# Substitutions in an antibody Fv against YgiN

The starting design is an antibody Fv modelled on the quinol monooxygenase YgiN from Variovorax.

Target: MKRMIRYRLKADCVAENERLAAAVYEELRRVRPAGLRYATFRLDDGVSFVHLVSYEENTATDTLTSLASFKAFTAGVRDRCEDPPVTTELKEIGSYGFFDR

Starting design: VH: EVQLQESGPSLVKPSQTLSLTCSVTGDSITTDYWSWIRKFPGNKLEYMGYISSSGRTAYHPSLKSRISITRDTSKNQYYLQLNSVTTEDTATYYCASLNTGVWGAGTTVTVSS VL: DIVLTQSPATLSVTPGDSVSLSCRASQSLDWDLHWYQQKSHESPRLLIKYIDQLESGIPSRFSGSGSGTDFTLSINSVETEDFGMYFCQQGLIQLPTFGGGTKLEIK

This is the structural model for those sequences.
């Protein structure tokens, strides 16, 4: 399963969003969960963000969502947004260097 | 405290355009994203679309050929237009902020000859 | 679209009973699952956001839990004011979708 999440922040919320996201990546590097791929990008406008998430077969989504840092990130994410988070289901057409199996 | 109130006709004939207004009080419509949602007879809810704080819109794919959501920031109002209605568009229409969880009271629209 | 299946469709209880309402998603959800109450002749009211976060002003007898495809709204010791419809709503996977609802009614 592969998903893209896109949102646009209120300008004064960018630093907080990045601080909360950094905590998620610190926990992920410590826990090292199997079957999860996750990446976060800030777009050129400086306020829009894209997250890519991939779960291998038989990997539960709570592999990411149960992390304390992830719950801290999501608790205020909509309040930080000017344009709300939208999740889009992705159908993989191809991959090079990302979703190798 | 944010409050939303729908207004518009209760009866629309088939093939006409349904036009509804949502009046927002207690906050500026530029601070949130604002939704239209409808409830069909039988209690089925359908998300129709939103207009964001920046004025961008997103619509349900089944409606995108017929729907328009616009706003007037000077009146603190946003609007629904649904073209070419049929009896299947008979529903209670709500304006809402899903971010805050606040909904209007709803307005029932019947599409009938 | 993500289909949310709520069960039971109707739940008849006596005030003071504790109950659980089920919401099952057709696909695994991440974090964006919410619960609403709608009483007769009223607008929907947000109870629980993000699976388990109680909205401000909602009584502590309400709680949410779950992960993956299975989610639960629990009401500890139902009060007469709790009768009405309960909906789950998944957030923004493509666009929001709603469950068919559970009617909580007096026995």
């Amino acid at each position: 399963m592969k998903r893209m999440i896109r949102y646009r922040l209120k300008a004064d919320c960018v630093a907080e969003n990045e601080r909360l996201a950094a905590a998620v990546y610190e926990e992920l590097r410590r826990v090292r969960p199997a079957g999860l791929r996750y990446a976060t990008f800030r777009l050129d406008d400086g306020v829009s963000f894209v997250h890519l998430v991939s779960y291998e077969e038989n990997t539960a989504t709570d592999t990411l969502t149960s992390l304390a840092s992830f719950k801290a990130f999501t608790a205020g994410v909509r309040d930080r947004c000017e344009d709300p988070p939208v999740t889009t289901e992705l159908k993989e057409i191809g991959s090079y260097g990302f979703f190798d199996r | 405290e944010v409050q939303l109130q729908e207004s518009g006709p209760s009866l629309v004939k088939p093939s006409q355009t349904l036009s509804l207004t949502c009046s927002v009080t207690g906050d500026s419509i530029t601070t949130d994203y604002w939704s239209w949602i409808r409830k069909f007879p039988g209690n089925k809810l359908e998300y129709m679309g939103y207009i964001s704080s920046s004025g961008r819109t997103a619509y349900h794919p089944s409606l995108k050929s017929r729907i328009s959501i616009t706003r007037d920031t000077s009146k603190n109002q946003y609007y629904l237009q649904l073209n070419s209605v049929t009896t299947e568009d008979t529903a209670t229409y709500y304006c809402a902020s899903l971010n805050t969880g606040v909904w209007g009271a709803g307005t029932t629209v019947t599409v009938s000859s | 679209d993500i289909v949310l299946t709520q069960s039971p469709a109707t739940l008849s209880v006596t005030p003071g009973d504790s109950v659980s309402l089920s919401c099952r998603a057709s696909q695994s959800l991440d974090w964006d699952l919410h619960w609403y109450q709608q009483k007769s002749h009223e607008s929907p009211r947000l109870l629980i956001k993000y699976i388990d976060q109680l909205e401000s002003g909602i009584p502590s007898r309400f709680s949410g839990s779950g992960s993956g495809t299975d989610f639960t709204l629990s009401i500890n010791s139902v009060e007469t004011e709790d009768f009405g419809m309960y909906f789950c709503q998944q957030g923004l996977i493509q666009l929001p979708t709603f469950g068919g609802g559970t009617k909580l009614e007096i026995k």

H: and L: mark the binder's heavy and light chains, each numbered sequentially; unprefixed residues are the target's. The heavy chain sits on the loop containing Glu82, Asp83 and Pro84. The light chain covers the helical stretch from Phe70 to Arg78 and reaches the strand residues Arg3, Thr87 and Glu89.

All structures and binding effects here come from computation and may be mistaken. Each round modifies the parent, the best design so far.

## Round 1: H:Y33F/L:P96Y

H:Y33F/L:P96Y is predicted to stabilize the complex. H:Phe33 packs against Pro84 as the tyrosine did, so that contact needs no hydroxyl. In CDR-L3, L:Tyr96 lies against Arg78, where proline had no steady contact. Aromatic rings suit arginine's flat, charged end, which may explain the gain, though neither substitution is tested alone. Both carry forward.

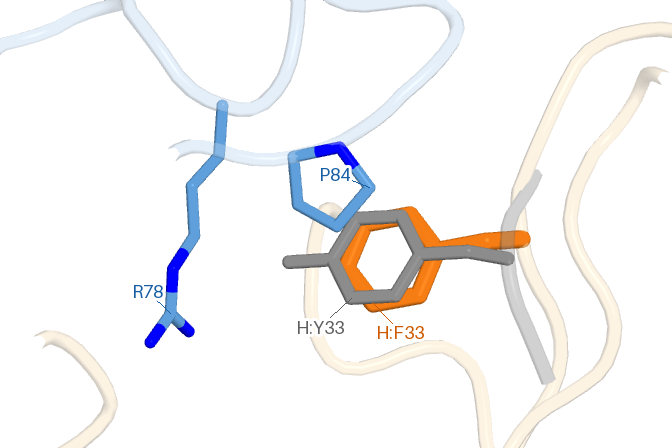
H:Y33F beside Arg78 and Pro84, with the old side chain gray, the new one orange and target residues blue. In every panel, a dashed line is a polar contact in that particular model; the discussion ignores those that don't recur across predictions.

## Round 2: L:Y50E/L:Y96S

Predicted stability is about the same with L:Y50E/L:Y96S. In CDR-L2, L:Tyr50 only grazes the helix, whereas glutamate hydrogen-bonds to Thr74 and the Ala75 backbone. L:Ser96, however, gives up the packing on Arg78. Gain and loss may cancel, and the parent stays.

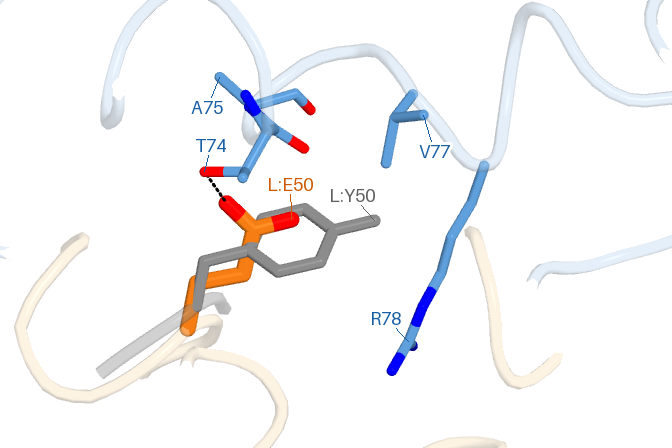
L:Y50E near Thr74, Ala75 and Arg78.

## Round 3: H:T31V/L:L92R

H:T31V/L:L92R is predicted to destabilize the complex. H:Val31 loses the backbone hydrogen bond to Lys10. L:Arg92 gains a salt bridge with Glu89, but lacks leucine's backbone bonds to Thr87 and brings positive charge close to Arg3. These costs plausibly outweigh the new ion pair, and neither substitution is kept.

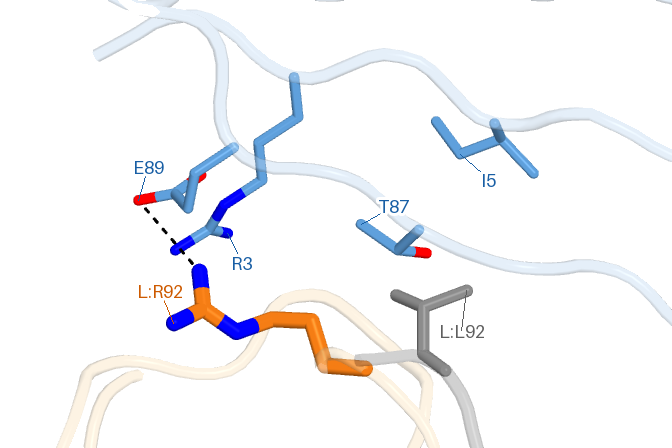
L:L92R among Arg3, Thr87 and Glu89.

## Round 4: L:D32T/L:D52Y

With L:D32T/L:D52Y, the model predicts a destabilized complex. Two salt bridges disappear: L:Asp32 to Arg78 and L:Asp52 to Lys71. The threonine finds no steady partner, while the tyrosine packs on Thr65 and Lys71. Packing seems a poor substitute for charge pairing along this basic helix, so the parent stands.

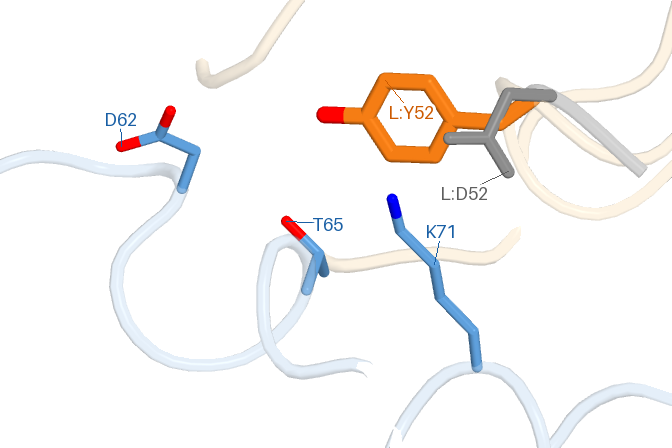
L:D52Y near Asp62, Thr65 and Lys71.

## Round 5: H:S53T/H:L98R/L:G91L

H:S53T/H:L98R/L:G91L is predicted to destabilize the complex greatly. In the parent, H:Ser53 bonds to the Glu82 backbone, while H:Leu98 and L:Gly91 skim Arg78. The variant cannot be placed reliably on the target, so contacts offer no explanation. Repulsion between H:Arg98 and Arg78 is one possibility. All three are discarded.

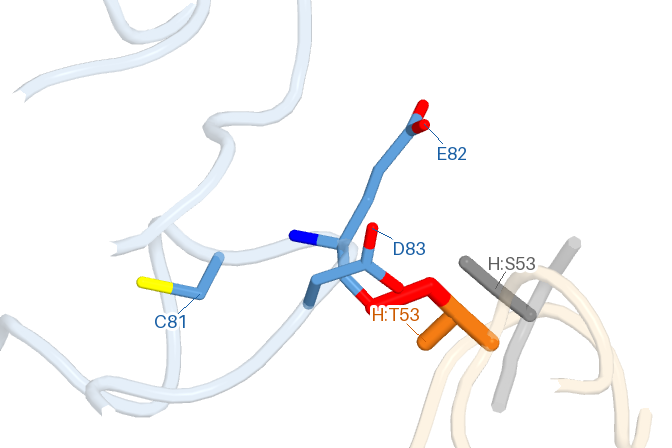
H:S53T beside Cys81, Glu82 and Asp83.

## Round 6: L:W31T/L:Q89W

The pair L:W31T/L:Q89W is expected to destabilize the complex. In CDR-L1, threonine trades tryptophan's packing on Phe70, Thr74 and Val77 for a hydrogen bond to Thr74, and neighboring L:Asp30 loses its salt bridge with Arg3. L:Trp89, like the glutamine before it, has no steady target contact, but its bulk could disturb the Fv itself. Either substitution could be responsible, and both are dropped.

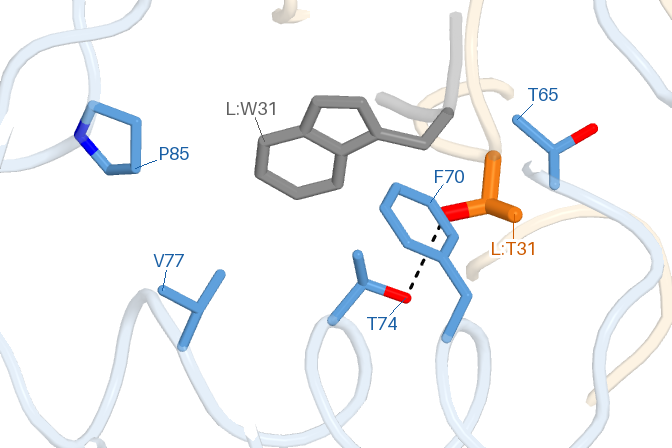
L:W31T facing Phe70, Thr74 and Val77.

## Round 7: H:R56T

H:R56T leaves predicted stability essentially unchanged. Arginine in this CDR-H2 position forms a salt bridge with Asp83, which the shorter threonine hardly reaches. The bridge apparently adds little overall, perhaps because solvent exposure or nearby Arg8 offsets it. The parent is retained.

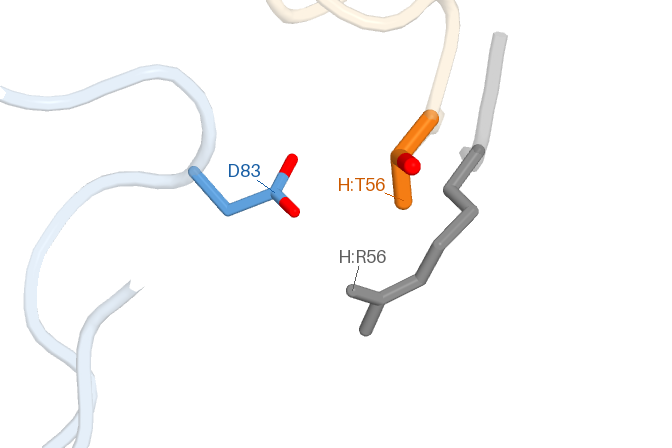
H:R56T beside Asp83.

## Round 8: H:T31Q/L:Q27Y/L:S28Q

No clear change in stability is predicted for H:T31Q/L:Q27Y/L:S28Q. H:Gln31 and L:Gln28 preserve backbone hydrogen bonds to Lys10 and Arg3, respectively, and L:Gln28 adds packing on Thr61. L:Tyr27 loses glutamine's faint contacts with Arg3 and Glu89. Bonds made through the backbone can survive a side-chain swap, which may explain the tolerance. Nothing carries forward.

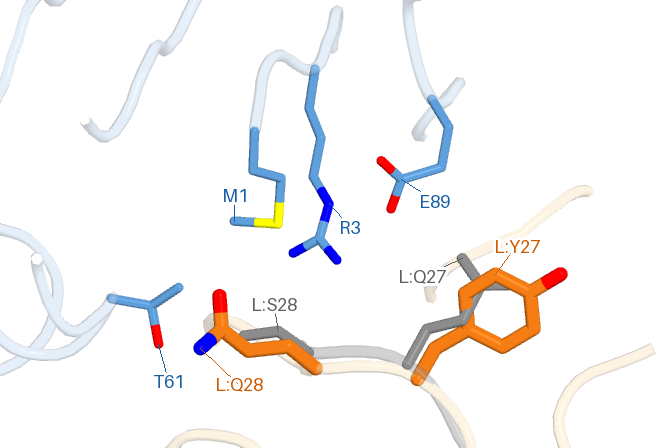
L:S28Q and L:Q27Y near Met1, Arg3, Thr61 and Glu89.

## Round 9: H:S54Y/L:I93T

H:S54Y/L:I93T destabilizes the complex in the prediction. H:Tyr54 packs on Glu82, which serine only brushed, but adjacent H:Ser53 loses its bond to the Glu82 backbone. L:Thr93 retains little of isoleucine's packing on Thr87. The large ring may disrupt CDR-H2's close fit, though the two effects cannot be separated. The parent remains.

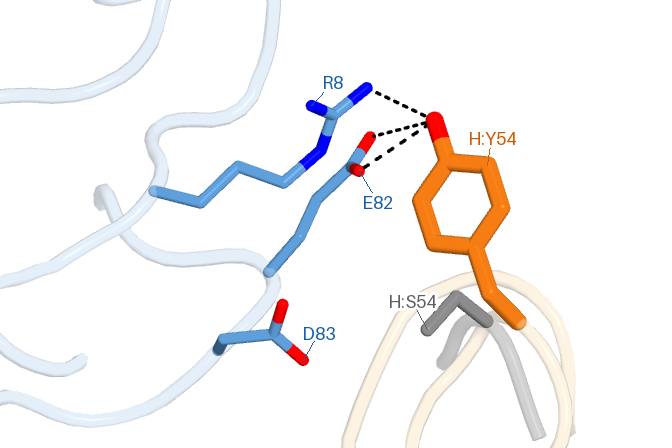
H:S54Y near Arg8, Glu82 and Asp83.

## Round 10: H:F33W/L:Y50F

H:F33W/L:Y50F is predicted to be roughly neutral for stability. H:Trp33 packs on Pro84 as phenylalanine does, and L:Phe50 sits closer to Thr74, Val77 and Arg78 than tyrosine. Elsewhere, the H:Thr31 bond to Lys10 and L:Ile93 packing on Thr87 vanish, possibly offsetting the added contact. Neither substitution is adopted.

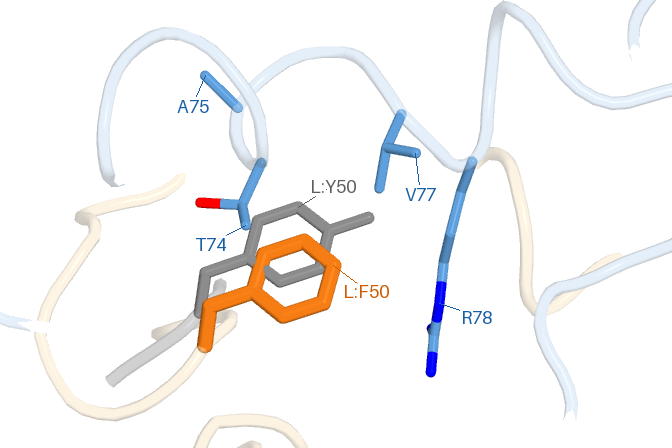
L:Y50F against Thr74, Val77 and Arg78.

## Round 11: L:W31N/L:G91D

L:W31N/L:G91D is predicted to stabilize the complex greatly. L:Asn31 gives up tryptophan's contact with Val77, but still packs on Phe70 and Thr74, reaches Thr65 and hydrogen-bonds to Thr74. Where glycine merely grazed Arg78, L:Asp91 engages it through packing, a backbone hydrogen bond and a salt bridge, while L:Asp32 loses its own bridge. A better-placed acid and a polar fit to the helix may both contribute. The pair enters the parent.

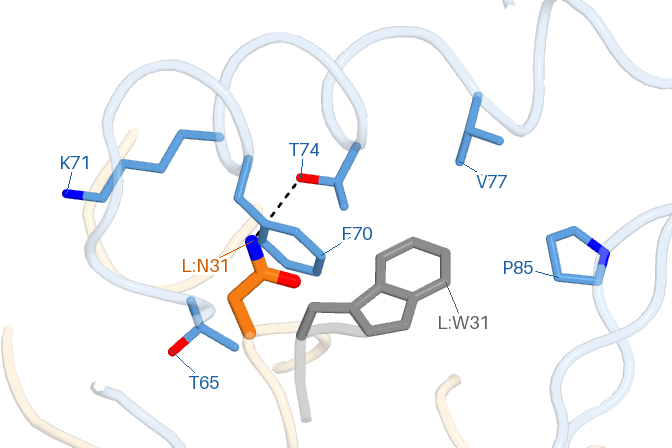
L:W31N beside Thr65, Phe70 and Thr74.

## Round 12: L:D30E

On its own, L:D30E is predicted to stabilize the complex. Glutamate keeps aspartate's salt bridge with Arg3 and exchanges packing on Thr65 for packing and a hydrogen bond with Tyr55. L:Ser28 loses a bond to Thr61. The extra methylene probably lets the same charge reach an additional partner. This substitution is kept.

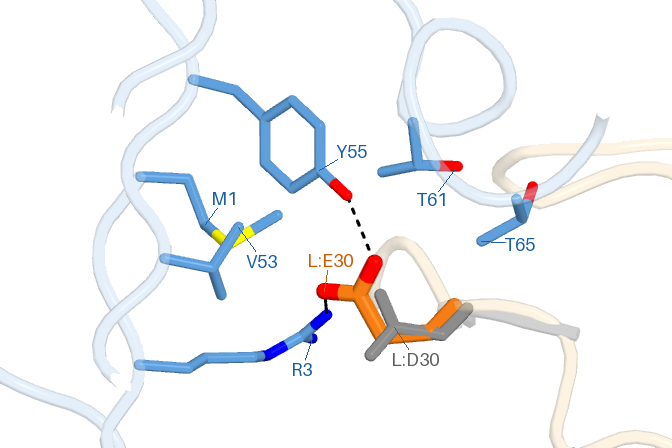
L:D30E near Arg3, Tyr55 and Thr65.

## Round 13: H:S53R

The modelled complex is about equally stable with H:S53R. Arginine retains one of serine's bonds to the Glu82 backbone, adds a salt bridge with Asp79 and bonds to the Arg78 and Cys81 backbones. However, it approaches the positive Lys10, and H:Thr31 and H:Ser52 each lose a hydrogen bond. The new contacts seem only to repay those costs, so serine stays.

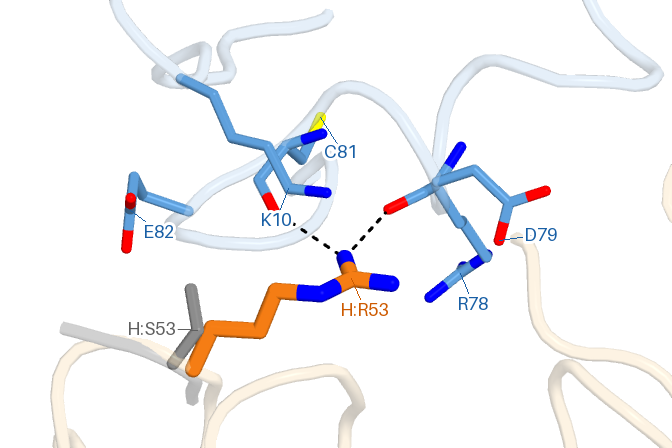
H:S53R among Lys10, Asp79, Cys81 and Glu82.

## Round 14: L:Q27V/L:N31W

A large destabilization is predicted for L:Q27V/L:N31W. Position 27 remains marginal, with valine just brushing Arg3. The restored L:Trp31 packs on Phe70 and Thr74 but lacks asparagine's Thr65 contact and Thr74 hydrogen bond. L:Tyr50 and H:Ser52 also lose hydrogen bonds. Position 31 is the likelier cause, though it is not isolated. The parent is unchanged.

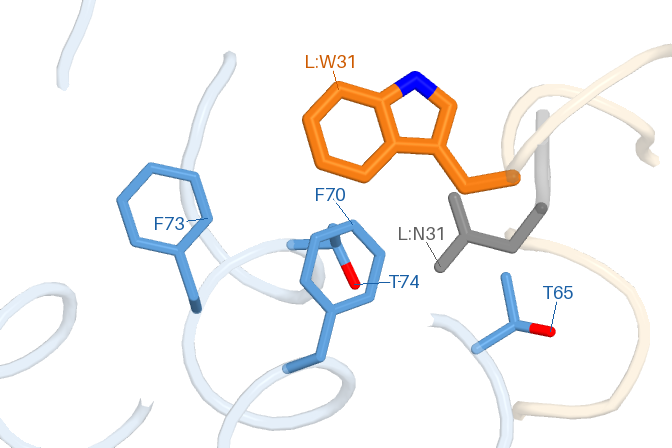
L:N31W facing Thr65, Phe70 and Thr74.

## Round 15: H:R56T/L:Y50H/L:I93T

Together, H:R56T/L:Y50H/L:I93T are predicted to stabilize the complex. H:Thr56 replaces the salt bridge to Asp83 with a hydrogen bond. L:His50 keeps tyrosine's packing on Ala75 but loses its Thr74 contacts, and L:Thr93 loosens contact with Thr87. Meanwhile, L:Ser28 gains a hydrogen bond to Arg3, and L:Leu92 pairs its backbone with that of Thr87. Smaller side chains may let these neighbors settle, but the contacts single out no cause. All three are kept.

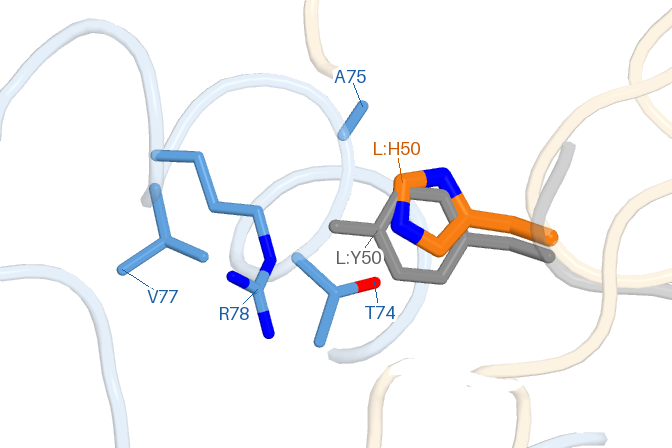
L:Y50H near Thr74, Ala75 and Arg78.

## The resulting design

The best design overall carries H:Y33F/H:R56T and L:D30E/L:W31N/L:Y50H/L:G91D/L:I93T/L:P96Y. Its predicted complex is much more stable than the starting one, with a confidently modelled interface.

Final design: VH: EVQLQESGPSLVKPSQTLSLTCSVTGDSITTDFWSWIRKFPGNKLEYMGYISSSGTTAYHPSLKSRISITRDTSKNQYYLQLNSVTTEDTATYYCASLNTGVWGAGTTVTVSS VL: DIVLTQSPATLSVTPGDSVSLSCRASQSLENDLHWYQQKSHESPRLLIKHIDQLESGIPSRFSGSGSGTDFTLSINSVETEDFGMYFCQQDLTQLYTFGGGTKLEIK

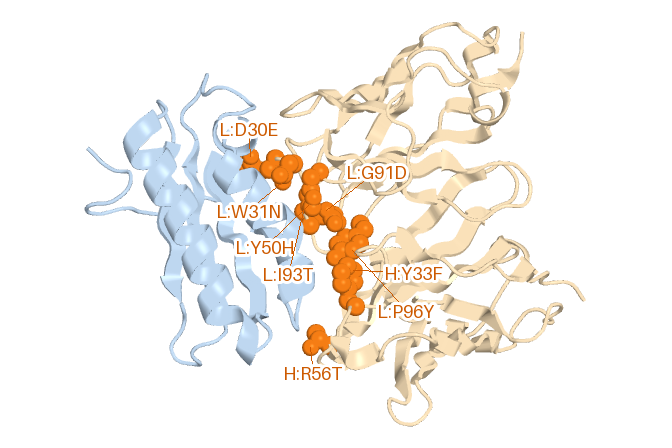
The final complex, with the target pale blue, the binder pale orange and side chains that differ from the start as orange spheres.

## What this target wants

The predictions favor surrounding Arg78 with an acid at L:91 and aromatic rings at L:96 and H:33, the latter also covering Pro84. Along the same helix, they favor asparagine at L:31 for Thr74 and aspartate at L:52 for Lys71. The clearest single-substitution gain is glutamate at L:30, long enough to reach Tyr55; its Arg3 salt bridge is absent from the final model.

Small hydroxyl-bearing residues at H:52, H:53, H:54 and H:56 suit the Glu82–Asp83 loop, while L:Leu92 holds Thr87 through packing and backbone bonds. H:56 and L:50 accept varied side chains.

The predictions argue against stripping acidic partners from the basic helix, adding arginine beside Arg3 or Arg78, and placing bulky rings at H:54 or, in the final setting, L:31. These cautions come from combined substitutions, so each remains an inference. Throughout, a new contact appears most useful when the hydrogen bonds around it survive.